# Mutations in a minibinder against a rubrerythrin domain protein

The target was a rubrerythrin diiron-binding domain-containing protein from an Anaerolineae bacterium.

Target sequence: MTVSQSASLQVLTRALCLEIDGQAFYREAAARTADAKGRQMFLDLADAEALHQRLIQRQIDSLQASGQWAVDARITAVSCDPSQSLFPQGQARAQATGPRADELEALLFAIDKENESYELYRQGALAAAGDPMAEALYRFLMAAERDHFNILMANYEAIINAQHYAGS

Starting binder: NIYEEAQEELEELIEKTEDDGKKLMLKIALAIFKRLSAAADNPDDDDDDEFIDALEDRAERILDRIKR

Predicted structure:
Amino acid sequence: MTVSQSASLQVLTRALCLEIDGQAFYREAAARTADAKGRQMFLDLADAEALHQRLIQRQIDSLQASGQWAVDARITAVSCDPSQSLFPQGQARAQATGPRADELEALLFAIDKENESYELYRQGALAAAGDPMAEALYRFLMAAERDHFNILMANYEAIINAQHYAGS
Amino acid sequence: NIYEEAQEELEELIEKTEDDGKKLMLKIALAIFKRLSAAADNPDDDDDDEFIDALEDRAERILDRIKR
Repeated sequence: MTVSQSASLQVLTRALCLEIDGQAFYREAAARTADAKGRQMFLDLADAEALHQRLIQRQIDSLQASGQWAVDARITAVSCDPSQSLFPQGQARAQATGPRADELEALLFAIDKENESYELYRQGALAAAGDPMAEALYRFLMAAERDHFNILMANYEAIINAQHYAGS
Repeated sequence: NIYEEAQEELEELIEKTEDDGKKLMLKIALAIFKRLSAAADNPDDDDDDEFIDALEDRAERILDRIKR
């Protein structure tokens, strides 16, 4: 395994953990959201994370099997390290401010996650310079994270405008 | 960049804010400034002007809401 392959596997492995944890977070947030539009938004984000997970896993499998950026769907998944605090630990604060506070806290966590994922994918694109397939993957993921950021911000504004959260 | 100074000021304000709802809104504004800072530091990314302008507008709206 070359130094470039080892660095790429490190980026992809961290990305895989972020996508797995994000998917689980979005599904839990959907289950706790009473508003149908908010629940569907979280489910749609969870589905997008599941797609990203499959794309990333395919590349990990290909790199481990052949050292090449390509699709090989026959290799098993890598698990993430659960000791990383990707999710809020202090849910008591959200519950102290009411059910819509749970949605805002979930949105904050999601926005922070999208920022982290975006930076990781940008680092991946830089590390993959000279490989058009790898660069295309990371640029696709960067564009998806920008779209997710916009979706989360539009949902935030809908919550605030409907409920007059701070300052009302 | 200018967004880094705004981040430091927001972090101090978040610490001093007691209202949990306002604190959450400030933290969301902080996340927006972090994204703007990343865009400012990486001009070769595909962040178009419309995306950047929308983020700035959203952060400003958050801060205006909190001032009241």

All structures and effects on binding below are a prediction model's estimates, presumably reasonable but never measured.

## Step 1: R58L/R68K

With R58L in the binder's third helix and R68K at its C-terminus, predicted affinity fell sharply. The model could no longer place the binder reliably. Arg58 had lain against target Met153 and formed a salt bridge with Glu157, which leucine cannot do. Arg68 had no stable contact, making position 58 the likelier cause.

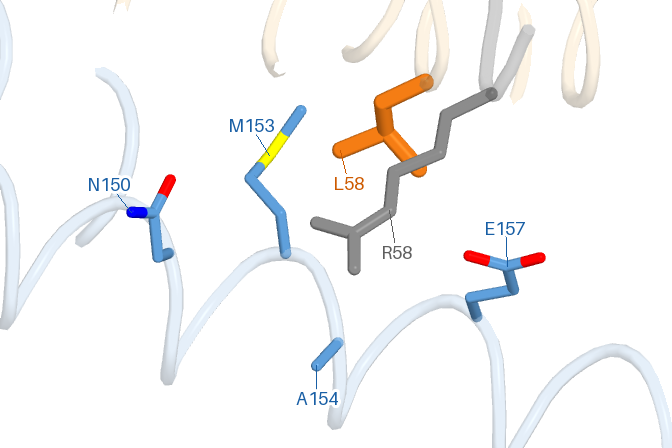
R58L near target Met153 and Glu157, with the old side chain gray, the new one orange and target residues blue. These views use one predicted model apiece and draw its polar contacts as dashes; the text follows the consensus of the predictions, so the two can differ.

## Step 2: R35D/D46E

Computed binding went far down with R35D in helix 2 and D46E in helix 3. Binder Arg35 had hydrogen-bonded to target Tyr118 and rested on that ring and Phe149, whereas Asp46 only grazed Arg146. No dependable complex emerged, perhaps because a short carboxylate covers aromatic surface poorly.

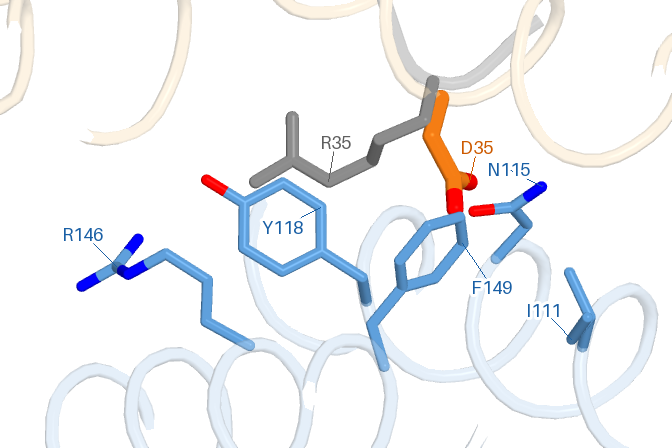
R35D overlaid on the parent's pose, near target Tyr118, Arg146 and Phe149.

## Step 3: R35I

R35I alone proved greatly inferior by the score, and the binder's placement became uncertain. Isoleucine removed a positive charge close to target Arg146, but also the hydrogen bond to Tyr118. Hydrophobicity alone was apparently insufficient here.

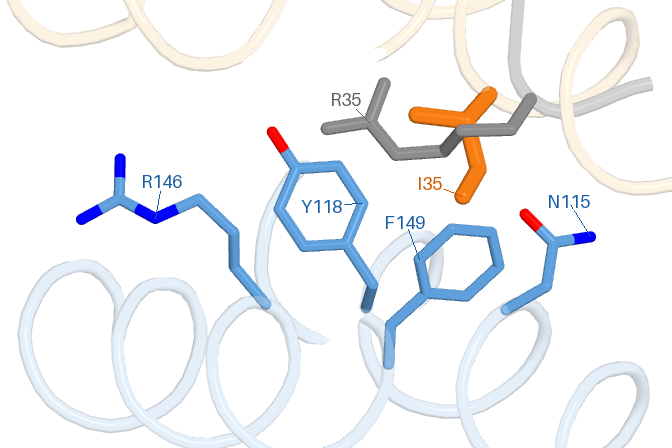
R35I beside target Asn115, Tyr118, Arg146 and Phe149.

## Step 4: K27E/R35Q

Two helix 2 mutations, K27E and R35Q, lowered predicted affinity steeply and left no credible pose. Binder Lys27 had leaned on target Leu108, and glutamate brought negative charge toward an already acidic helix. Glutamine offered less reach than Arg35 toward the target's aromatic rings. Either could have been responsible.

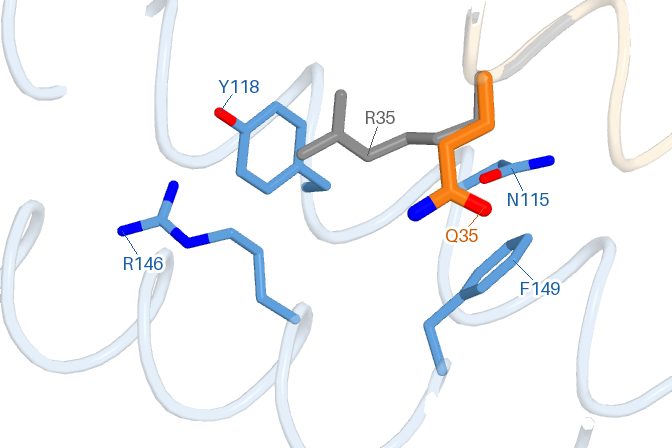
R35Q superimposed on the parent's pose, with target Tyr118, Arg146 and Phe149.

## Step 5: R35W

Predicted affinity rose with R35W, which became the parent. Tryptophan gave up arginine's hydrogen bond to target Tyr118 for one to the Ile111 backbone, and packed against Glu114, Asn115, Tyr118, Glu145, Arg146 and Phe149. Its broad, neutral indole presumably filled this site better while avoiding repulsion from Arg146.

The binder also shifted. Its Ala38 reached target Tyr118, Asn42 reached Met142, and Asp45 paired with Arg146 in place of a hydrogen bond to Tyr118. Binder Leu24 and Ala31 lost contacts with target Glu105 and Asn115, respectively.

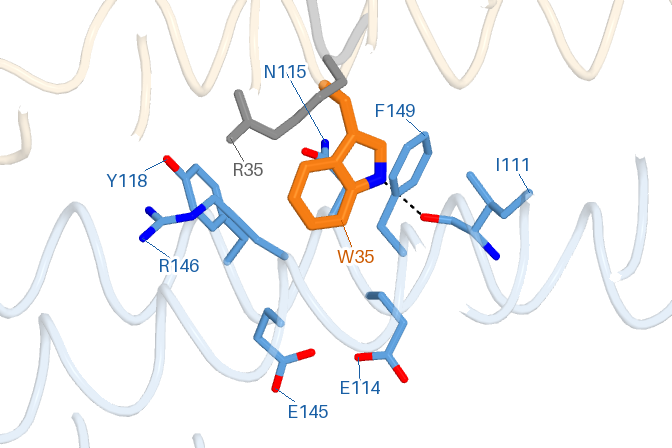
R35W among target Ile111, Glu114, Asn115, Tyr118, Glu145, Arg146 and Phe149.

## Step 6: W35D/N42L/D45Q

Combining W35D with N42L in the following loop and D45Q in helix 3 sent computed binding far down, without a trustworthy pose. The indole was gone, and neutral glutamine could not reproduce Asp45's salt bridges to target Arg139 and Arg146. These losses obscured any effect of replacing Asn42, which had touched target Met142.

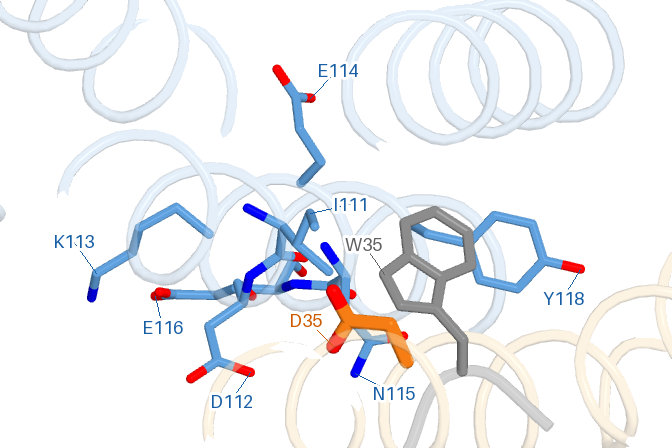
W35D laid onto the parent's pose, near target Ile111, Glu114, Asn115 and Tyr118.

## Step 7: A31M

A31M, in helix 2, was inferior to the parent by the score. Alanine had only brushed target Leu108, Ile111 and Asp112, whereas methionine packed against the last two. Binder Leu24 gained contact with target Tyr156 as Ile62 lost it. These contacts did not explain the decline.

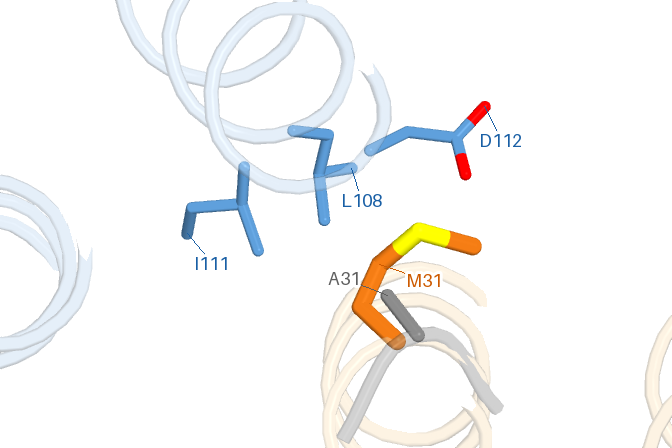
A31M facing target Leu108, Ile111 and Asp112.

## Step 8: K27Y

After K27Y, predicted affinity fell heavily and the model settled on no reliable complex. Lysine's slender chain had lain along target Leu108. A rigid ring may have fitted poorly there, or the positive charge may have mattered, either of which could also apply to K27E.

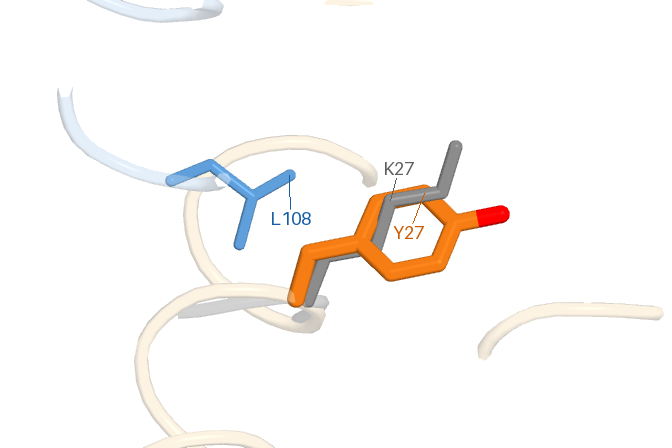
K27Y placed on the parent's pose, beside target Leu108.

## Step 9: F51W/R58N

The helix 3 pair F51W/R58N drove computed binding down substantially. Trp51 kept phenylalanine's contacts with target Arg146 and Phe149 and added a hydrogen bond to Asn150. Asn58 still touched target Met153 but lacked the Glu157 salt bridge, a possible cause shared with step 1. Elsewhere, binder Ala31 gained a contact, while Ile28, Asn42 and Asp48 each lost one.

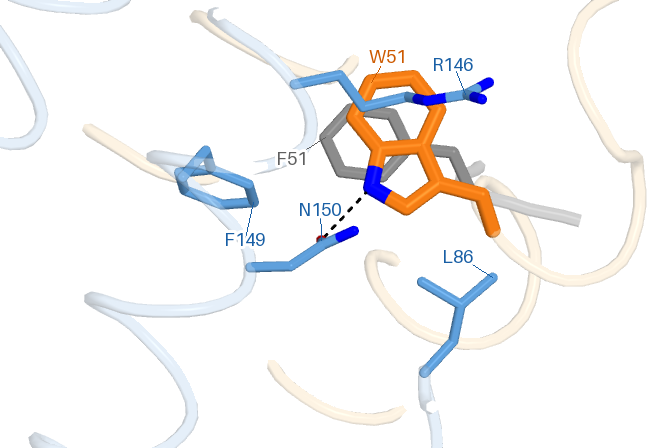
F51W near target Arg146, Phe149 and Asn150, with the old binder laid onto the new pose.

## Step 10: A31S/F51Y/I62R

The triple mutant A31S/F51Y/I62R was far inferior by the score and could not be docked with confidence. Each mutation added polarity: at binder position 31 near target Ile111, at 51 against Phe149, and at 62, in helix 3, against Tyr156. Burying polar groups may have been costly, but their effects could not be separated.

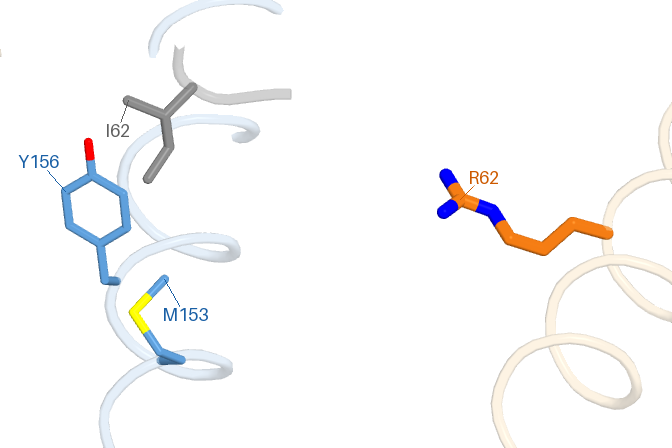
I62R overlaid on the parent's pose, near target Met153 and Tyr156.

## Step 11: M25G/I28V

Computed binding went up when M25G and I28V shortened two helix 2 side chains, and both were carried forward. Gly25, like methionine, scarcely met target Tyr156. Val28 retained target Met153 and Tyr156 but released Leu108, and binder Ile62 left Tyr156. Less bulk may have let the helix seat more easily, although the contacts offered no clear explanation.

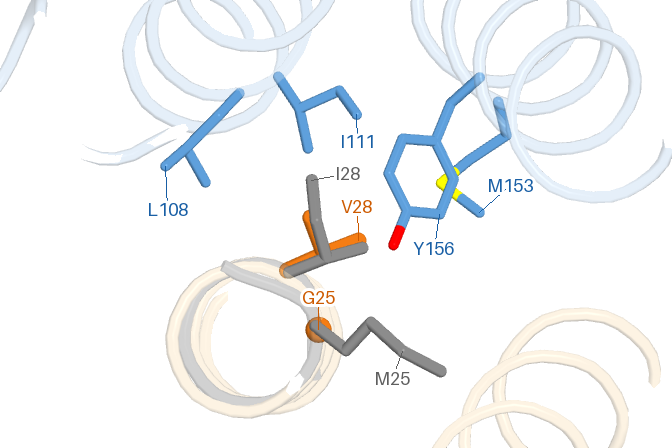
I28V and M25G with target Leu108, Ile111, Met153 and Tyr156.

## Step 12: L24I/A31M/R65F

Predicted affinity dropped a long way with L24I/A31M/R65F, and no convincing pose remained. Binder Leu24, in helix 2, had rested on target Leu104 and Leu108. Arg65, in helix 3, had touched target Ile160 and hydrogen-bonded to Asn161, a bond phenylalanine cannot make. Met31 had already been unfavorable alone, so all three were plausible contributors.

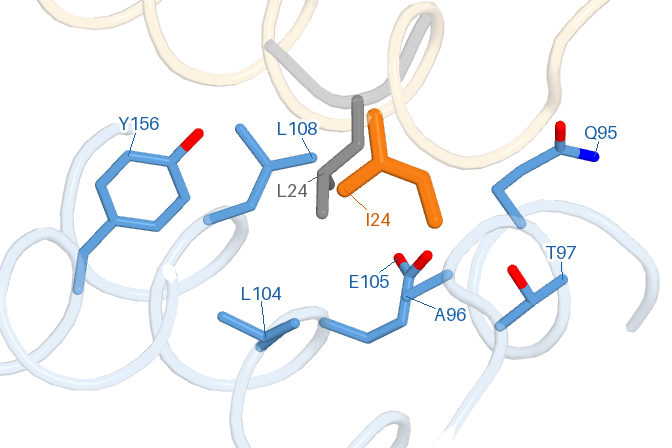
L24I superimposed on the parent's pose, near target Leu104, Leu108 and Tyr156.

## Step 13: A6G/W35L/N42D

With A6G in helix 1, W35L and N42D, computed binding went down. Position 6 stayed clear of the target. Leu35 kept only target Tyr118 and Phe149, losing the indole's wider packing and its bond to Ile111, which probably mattered most. Asp42 exchanged contacts with target Arg122 and Met142 for a salt bridge to Arg139. Binder Lys34 lost its pairing with target Asp112, and gains at binder positions 31, 51 and 58 did not compensate.

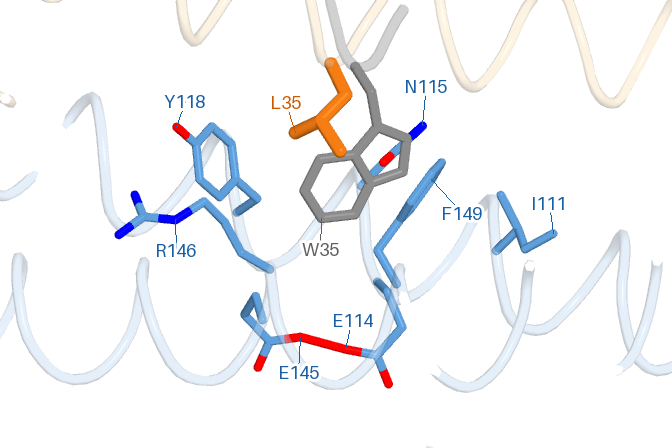
W35L among target Ile111, Asn115, Tyr118 and Phe149.

## Step 14: L24F/A31V/D45E

L24F/A31V/D45E was superior by the score and became the parent. Phe24 kept leucine's contacts with target Leu104 and Leu108 and extended to Tyr156 and the loop residues Ala94 and Ala96. Val31 packed against target Ile111 and Asp112, which alanine had only skimmed. The added nonpolar coverage plausibly outweighed two losses: Glu45 lacked aspartate's salt bridge to target Arg146, and binder Ile32 left Met153. No mutation could be credited individually.

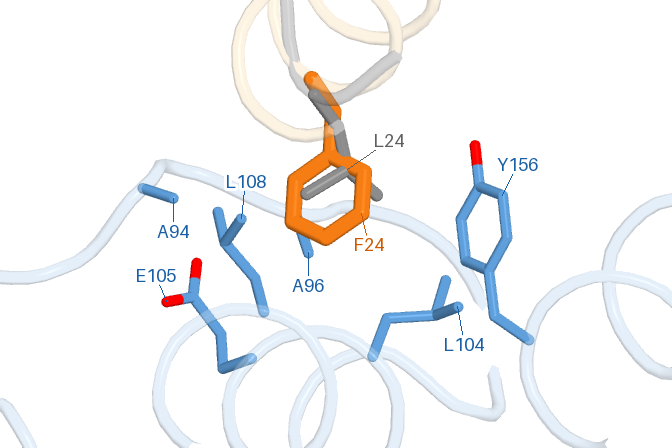
L24F with target Ala94, Ala96, Leu104, Leu108 and Tyr156.

## Step 15: F24I/V31M/D44E

F24I, V31M and the loop mutation D44E together brought a large fall in predicted affinity. Ile24 reached only target Ala96 and Leu104, Met31 kept valine's partners, and Glu44 lost aspartate's salt bridge to target Arg139. Binder Lys34, Trp35 and Asp41 also lost interactions, including the indole's hydrogen bond, suggesting a broadly loosened interface.

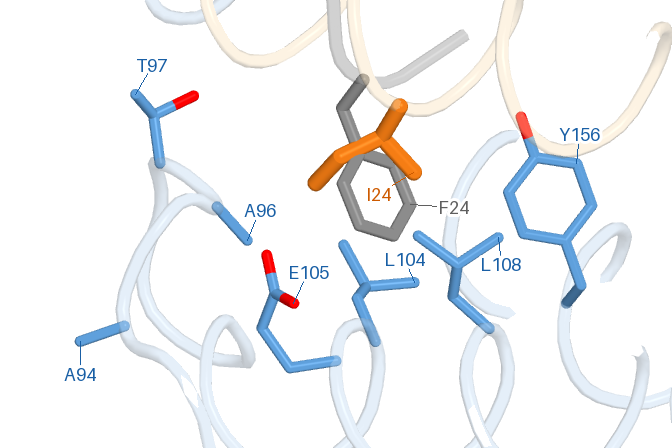
F24I with target Ala94, Ala96, Leu104, Leu108 and Tyr156.

## Step 16: V31M/W35L/N42D

Computed binding went down markedly for V31M/W35L/N42D. The pose moved, and Leu35 again retained only target Tyr118 and Phe149. Residue 31 gained a backbone hydrogen bond to target Asn115, and Asp42 traded Met142 for Arg122 and Arg139. These gains apparently could not offset the missing indole and the contacts lost by binder Lys34, Asp41 and Asp48.

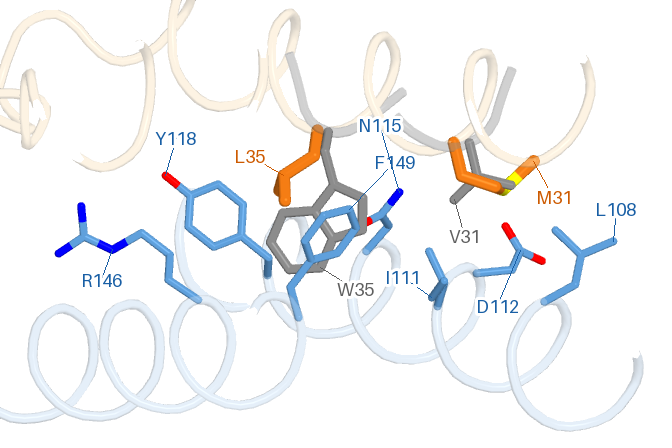
W35L and V31M near target Ile111, Asp112, Asn115, Tyr118 and Phe149.

## Step 17: V31M

On its own, V31M was much inferior by the score. Methionine added target Leu108 to valine's contacts with Ile111 and Asp112, while binder Arg65 lost its hydrogen bond to target Asn161. As in step 7, more contact did not help. The long side chain may have hindered close seating of helix 2, and may have contributed in steps 12, 15 and 16.

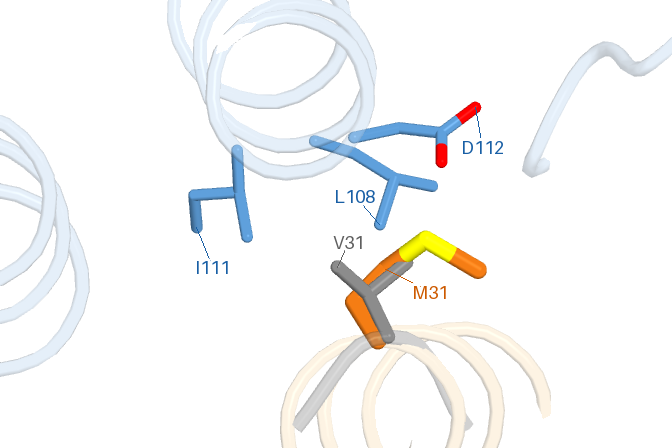
V31M against target Leu108, Ile111 and Asp112.

## What the predictions favored

The best design came from step 14 and carried L24F/M25G/I28V/A31V/R35W/D45E. Its predicted affinity was far above the starting binder's, and its interface was modelled with confidence.

Final binder: NIYEEAQEELEELIEKTEDDGKKFGLKVALVIFKWLSAAADNPDEDDDDEFIDALEDRAERILDRIKR

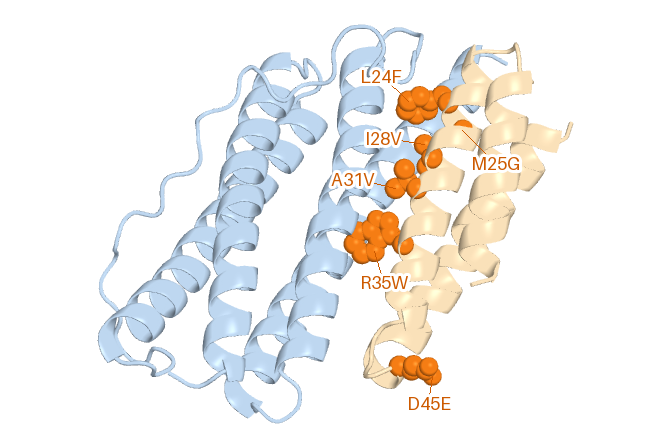
The final complex, with the target pale blue, the binder pale orange and side chains differing from the start as orange spheres.

The predictions favored two aromatic anchors on the binder's second helix. Trp35, the only improvement tested alone, spanned the site around target Tyr118 and Phe149 and donated a hydrogen bond to the Ile111 backbone. Phe24, supported only in combination, covered the patch around target Leu104, Leu108 and Tyr156. Between them, compact valines at 28 and 31 fitted well, while Ile32, Phe51 and Leu55 gathered on target Phe149.

Charged binder residues bordered this core: Lys34 paired with target Asp112, Asp44 with Arg139, Asp48 with Arg146, and Arg58 and Arg61 with Glu157. Lys27 and Arg65 hydrogen-bonded to the target's Ala94 backbone and Asn161, respectively.

The clearest things to avoid were methionine at 31, tyrosine at 27 and isoleucine at 35. On evidence from combined mutations, the predictions also disfavored other smaller residues at 35, isoleucine at 24 and loss of the positive charge at 58.